The binder covers a surface of sporulation protein YqfC, from Eubacteriales, made mostly of two stretches of β-strand and their adjoining loops. Aromatic and aliphatic side chains mix there with several acidic ones, and a 66-residue minibinder lays its first and third helices across them.

Target sequence: MNKAETARSLGLPKDVVFGMPVINITGDMQVVVQNFKSIVSYETTEVRLTTKKGCVGIKGKCLEIEYLDDDQIQIKGIICLVEYENHNRQK

Starting binder: SRRRKREFAQLAYVFIQVFNRYKDRLGDEELKRVGTDALVDYARENGIDEDFARRVAALVIRIQFN

In silico complex, binder last:
Amino acid sequence: MNKAETARSLGLPKDVVFGMPVINITGDMQVVVQNFKSIVSYETTEVRLTTKKGCVGIKGKCLEIEYLDDDQIQIKGIICLVEYENHNRQK
Amino acid sequence: SRRRKREFAQLAYVFIQVFNRYKDRLGDEELKRVGTDALVDYARENGIDEDFARRVAALVIRIQFN
Repeated sequence: MNKAETARSLGLPKDVVFGMPVINITGDMQVVVQNFKSIVSYETTEVRLTTKKGCVGIKGKCLEIEYLDDDQIQIKGIICLVEYENHNRQK
Repeated sequence: SRRRKREFAQLAYVFIQVFNRYKDRLGDEELKRVGTDALVDYARENGIDEDFARRVAALVIRIQFN
């Protein structure tokens, strides 16, 4: 049974079953990323995360993890840039 | 609390620095141990509850080694 069929069988949204990243940005003060895989880097000027589809980069100043669990990470600070990079591109 | 949130951020930072420094040099179990020991040492040095530091280590390990 594929993941889409599993989601329908259990009444789950597709983003939960597929593990797609969900990025919510609140002004320049907070970014919430759901369904991330791991933390690549954590600095006051940059937080980078892996996802199934690539890397999420959050750049700014005074960046700090405000909340973390298996499903989501919440980053506060002065948010200057949020970018999504596909890591599958090769030369 | 604000103190607990600040302590969490400090501990998470320390763990990720240790993880990135040693992930290419240590096996997974040794890296987990080194990261946990670093958090406990940091907690001891900074007046942070050691049990809390171990819980933060367990959480970050679950995320990084999933």

On the target, one stretch runs from Phe36 to Glu43 and the other from Glu64 to Asp70. All structures and outcomes here come from a prediction model rather than measurement, and real binding may differ. Each variant carries one substitution in the binder and is compared with the working design, the best so far, which is initially the starting binder.

Given glutamine 17 to phenylalanine, in helix 1, the variant is expected to fall short of the working design in binding. Gln17 hydrogen bonds to the backbone of target Tyr42. A phenyl ring cannot replace that bond, and it finds no lasting contact of its own.

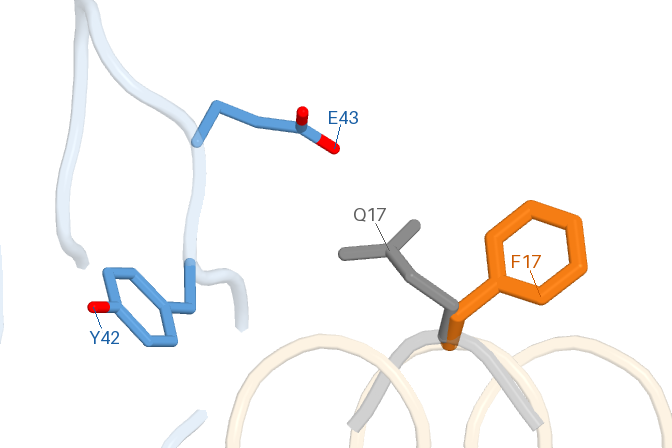
Glutamine 17 to phenylalanine beside target Tyr42 and Glu43, with the old side chain in gray, the new one in orange and the target's residues in blue. Only one of the repeated predictions is pictured each time, with dashes for its possible hydrogen bonds; the text goes by what most predictions agree on, which may be fewer bonds.

With arginine 62 to phenylalanine, in helix 3, predicted binding comes out weaker. Arg62 both lies against target Asp70 and forms a salt bridge with it. The ring keeps the contact but has no charge to offer the carboxylate, which probably accounts for the loss.

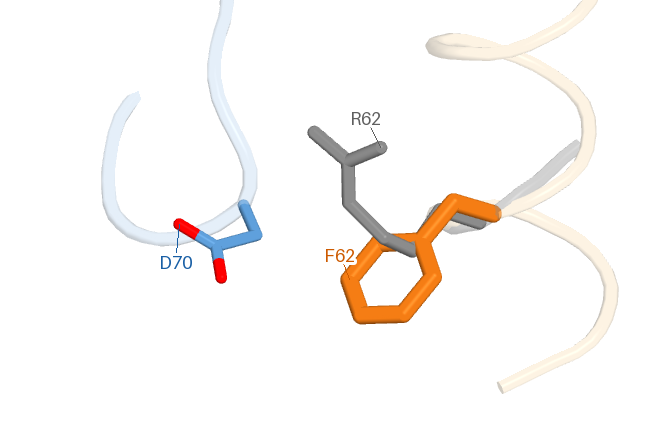
Arginine 62 to phenylalanine, with target Asp70.

Following glutamine 64 to lysine, the modelled complex is much less stable. From helix 3, Gln64 rests against target Ile39 and hydrogen bonds to its backbone. The lysine variant cannot be placed with confidence, but a charged amine is plausibly a poor substitute for a neutral amide beside a hydrophobic side chain.

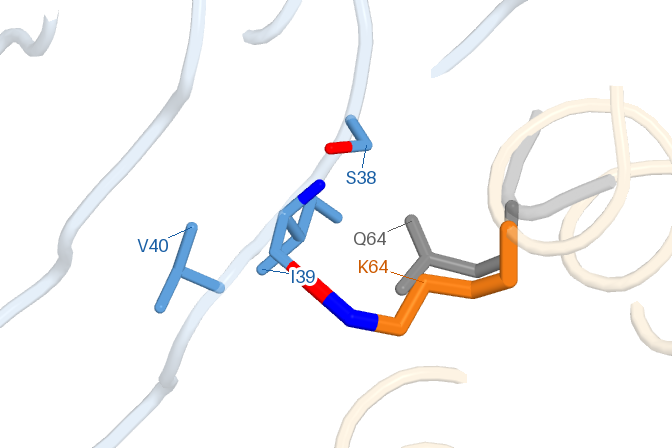
Glutamine 64 to lysine, with target Ser38, Ile39 and Val40.

Changing tyrosine 13 to valine gives a binder predicted to bind far more weakly. Tyr13, in helix 1, leans on target Tyr42, and with valine the model settles on no reliable arrangement. Valine is probably too short to replace the ring contact, and its β-branching suits a helix poorly.

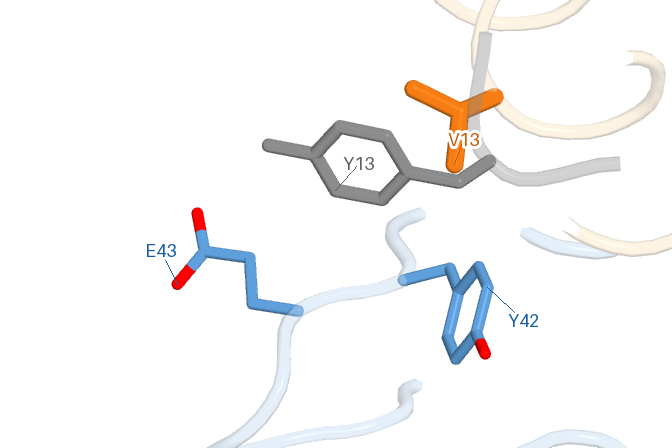
Tyrosine 13 to valine, with target Tyr42 and Glu43.

With leucine 59 to phenylalanine in place, the binder is expected to hold the target much less well. Leu59, in helix 3, sits against target Leu68 and Asp69. The variant's position on the target is uncertain, so I can only suggest that a broad, rigid ring fits this spot badly.

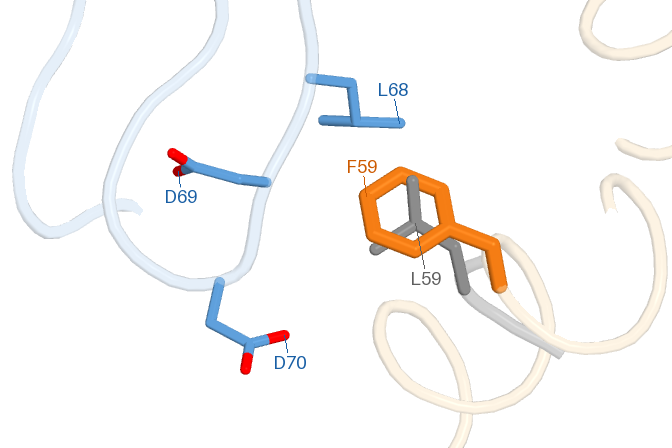
Leucine 59 to phenylalanine, with target Leu68, Asp69 and Asp70.

With alanine 9 to valine, predicted binding weakens sharply. The methyl of Ala9, in helix 1, touches target Glu64. No dependable complex emerges with valine, which suggests there is little room for a branched side chain where the helix meets the strand.

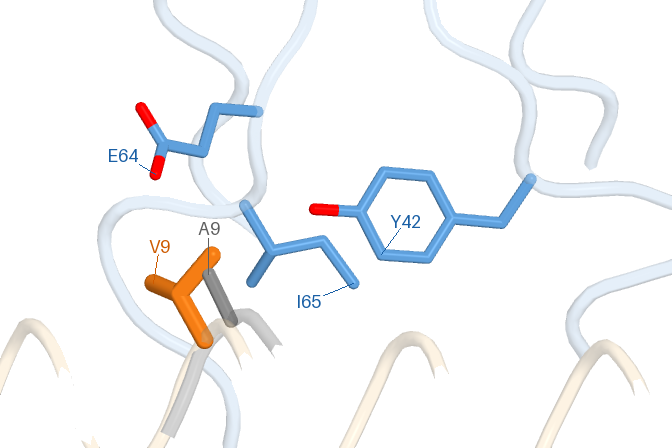
Alanine 9 to valine, with target Tyr42, Glu64 and Ile65.

Given leucine 59 to glutamate, the variant is expected to fall far short of the working design. Glu59 still reaches target Leu68 but loses Asp69. Elsewhere, binder Arg62 no longer lies snugly against target Asp70, while binder Lys5 draws against target Glu66, already its salt bridge partner. A carboxylate so near two target aspartates is probably repelled.

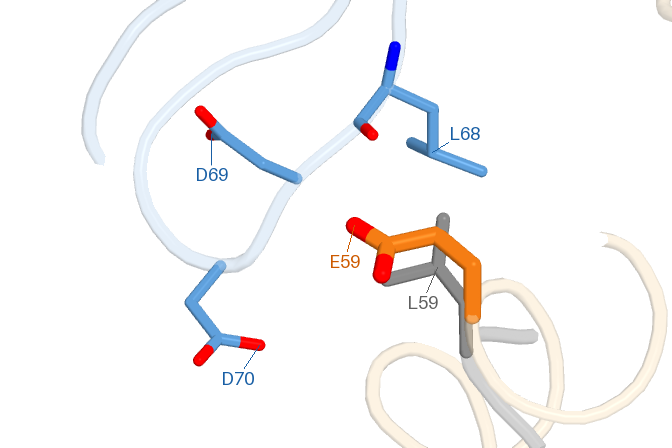
Leucine 59 to glutamate, with target Leu68, Asp69 and Asp70.

With glutamine 17 to asparagine, computed binding comes out weaker. The amide is retained on a side chain one methylene shorter, and it now only grazes target Tyr42, without the backbone hydrogen bond. Reach appears to matter here as well as polarity.

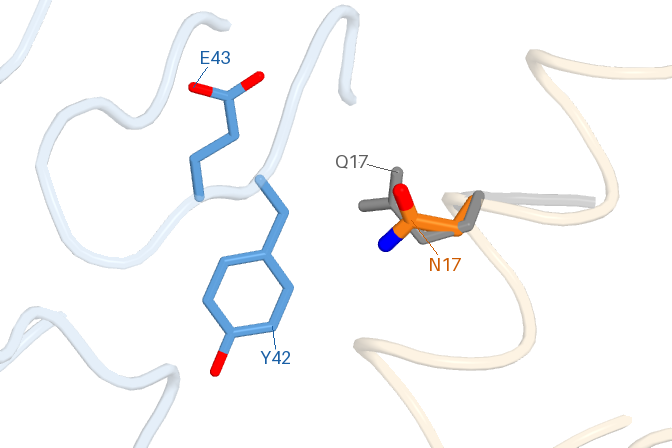
Glutamine 17 to asparagine, with target Tyr42 and Glu43.

Following asparagine 20 to glutamine, in helix 1, the predicted complex is less stable. Asn20 hydrogen bonds to the backbone of target Val40, whereas the longer Gln20 simply lies against Val40 and Ser41. The added contact seems not to repay the loss of a well-placed bond.

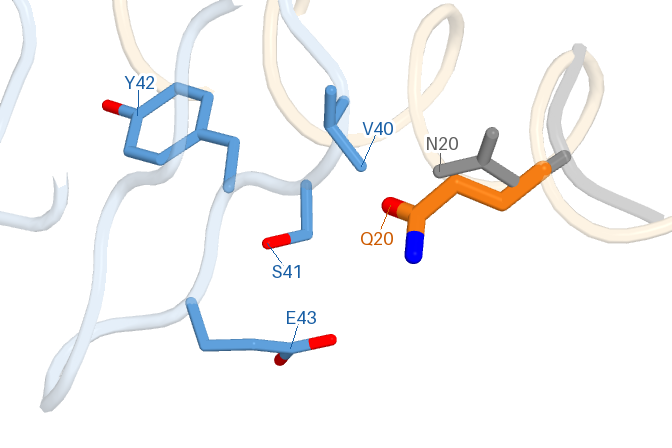
Asparagine 20 to glutamine, with target Val40, Ser41, Tyr42 and Glu43.

Changing leucine 59 to alanine gives a binder that is predicted to bind more weakly. Ala59 keeps no consistent hold on target Leu68 or Asp69. As with glutamate, binder Arg62 loses its close fit to Asp70 and binder Lys5 gains one to Glu66. The penalty is milder than for phenylalanine or glutamate, so a gap may be easier to tolerate than excess bulk or negative charge.

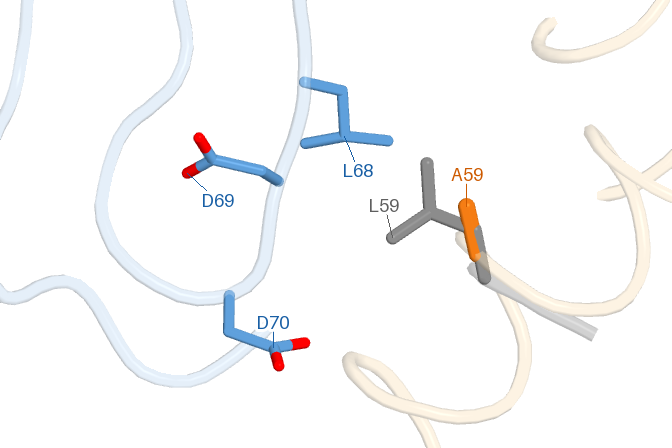
Leucine 59 to alanine, with target Leu68, Asp69 and Asp70.

With alanine 9 to tyrosine in place, the binder is expected to bind far worse. A large ring replaces the methyl that meets target Glu64, and the model again cannot seat the binder reliably. Taken with valine, this points to a tight space.

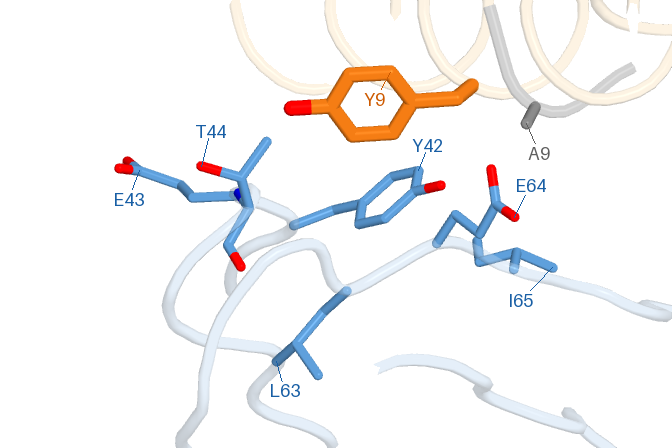
Alanine 9 to tyrosine, with target Tyr42, Glu43, Thr44, Leu63, Glu64 and Ile65.

With isoleucine 16 to phenylalanine, in helix 1, modelled binding weakens. Both side chains contact target Ile39 and Tyr42, but the surroundings change. Binder Gln17 and Asn20 lose their hydrogen bonds to the target backbone and Arg62 loses its close fit to Asp70, although Lys5 settles against Glu66. The larger ring may prop the helix away from the strand.

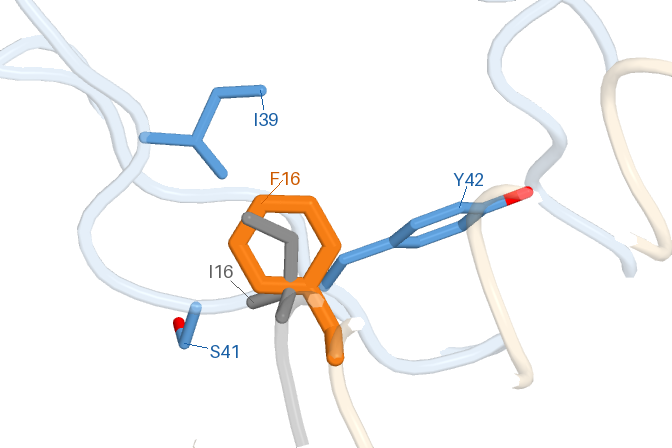
Isoleucine 16 to phenylalanine, with target Ile39, Ser41 and Tyr42.

Given alanine 9 to serine, the variant is expected to surpass the working design in binding. The contact with target Glu64 gives way to a hydrogen bond with target Tyr42. Serine is apparently small enough for a space that excludes valine and tyrosine, and it brings a useful hydroxyl. Binder Lys5 also closes on target Glu66, but weaker variants share that change, so the new bond is the likelier cause. Ser9 is carried forward.

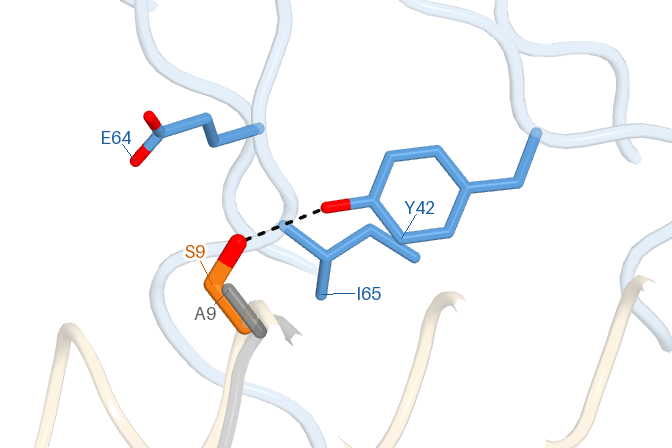
Alanine 9 to serine, with target Tyr42, Glu64 and Ile65.

With valine 60 to leucine, in helix 3, predicted binding comes out stronger than for the Ser9 working design. Val60 only brushes target Leu68, while the longer leucine makes a proper hydrophobic contact with it. Binder Gln17 also picks up a hydrogen bond to target Glu43, and both changes may contribute. Leu60 joins Ser9 in the working design.

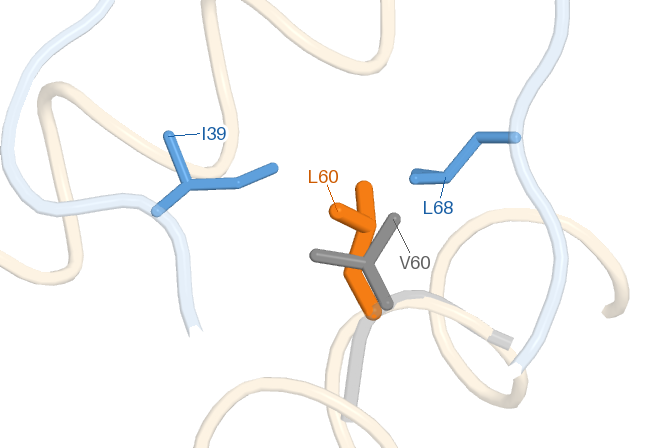
Valine 60 to leucine, with target Ile39 and Leu68.

Following phenylalanine 8 to leucine, in helix 1, the modelled complex is more stable. Phe8 contacts target Ile65 and Leu68, whereas Leu8 meets Tyr67 instead, and binder Leu59 extends its contact to target Asp70. The smaller side chain may let the helices settle better, though the contacts alone do not establish why. The working design now carries Leu8, Ser9 and Leu60.

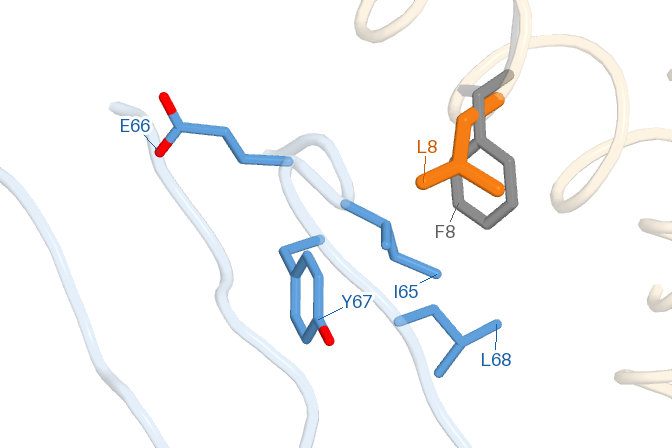
Phenylalanine 8 to leucine, with target Ile65, Glu66, Tyr67 and Leu68.

Changing leucine 59 to tryptophan gives a binder predicted to bind far more weakly than this working design. Leu59 by now spans target Leu68, Asp69 and Asp70, while the indole loses Asp69 and only skims the other two. It is probably too large to nestle in.

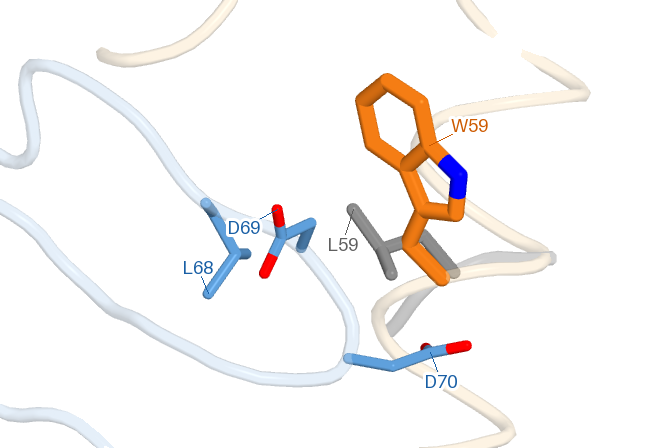
Leucine 59 to tryptophan, with target Leu68, Asp69 and Asp70.

With leucine 59 to phenylalanine, now alongside Leu8, Ser9 and Leu60, the binder is expected to bind much worse. This time the ring is placed, and it touches the same target residues as leucine: Leu68, Asp69 and Asp70. The contacts do not explain the drop, but phenylalanine fares badly in both backgrounds.

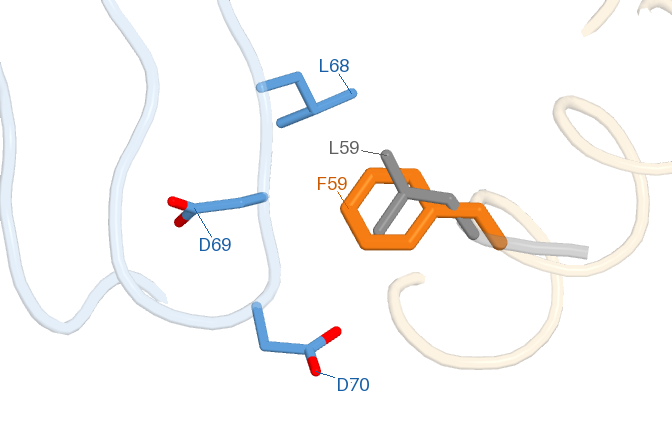
Leucine 59 to phenylalanine in the updated binder, with target Leu68, Asp69 and Asp70.

The best design overall combines phenylalanine 8 to leucine, alanine 9 to serine and valine 60 to leucine. It is predicted to bind far better than the starting binder, and its interface is modelled with confidence.

Final binder: SRRRKRELSQLAYVFIQVFNRYKDRLGDEELKRVGTDALVDYARENGIDEDFARRVAALLIRIQFN

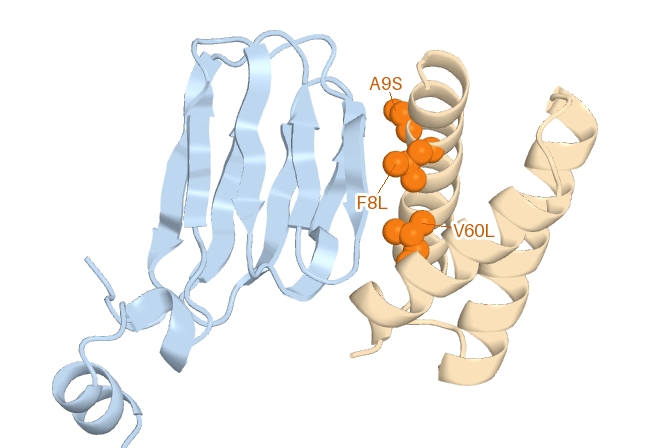
The whole final complex, with the target in pale blue, the binder in pale orange and the side chains that differ from the start as orange spheres.

Along the target's first stretch, the predictions favor neutral amides of the right length to reach the backbone: binder Gln64 to Ile39, Asn20 to Val40 and Gln17 to Tyr42, with Gln17 also bonding to Glu43. Target Tyr42 is a hub, met by the ring of binder Tyr13, by Ile16 and Ala12, and by the small hydroxyl-bearing Ser9.

Along the second stretch, they favor leucines at binder positions 8, 59 and 60, the first against target Tyr67 and the others against Leu68. Binder Arg62 supplies a positive charge for target Asp70. Binder Lys5, paired with Glu66, and Ile63, against Phe36 and Leu68, also belong to the interface, though neither is varied here.

The predictions argue against branching or bulk at binder position 9, aromatic rings at 8, 16, 17, 59 and 62, shrinking 13 or 59, a negative charge at 59, lysine at 64, and altering the amide's reach at 17 or 20. Overall, they favor moderately sized side chains that fit closely while leaving the backbone hydrogen bonds intact.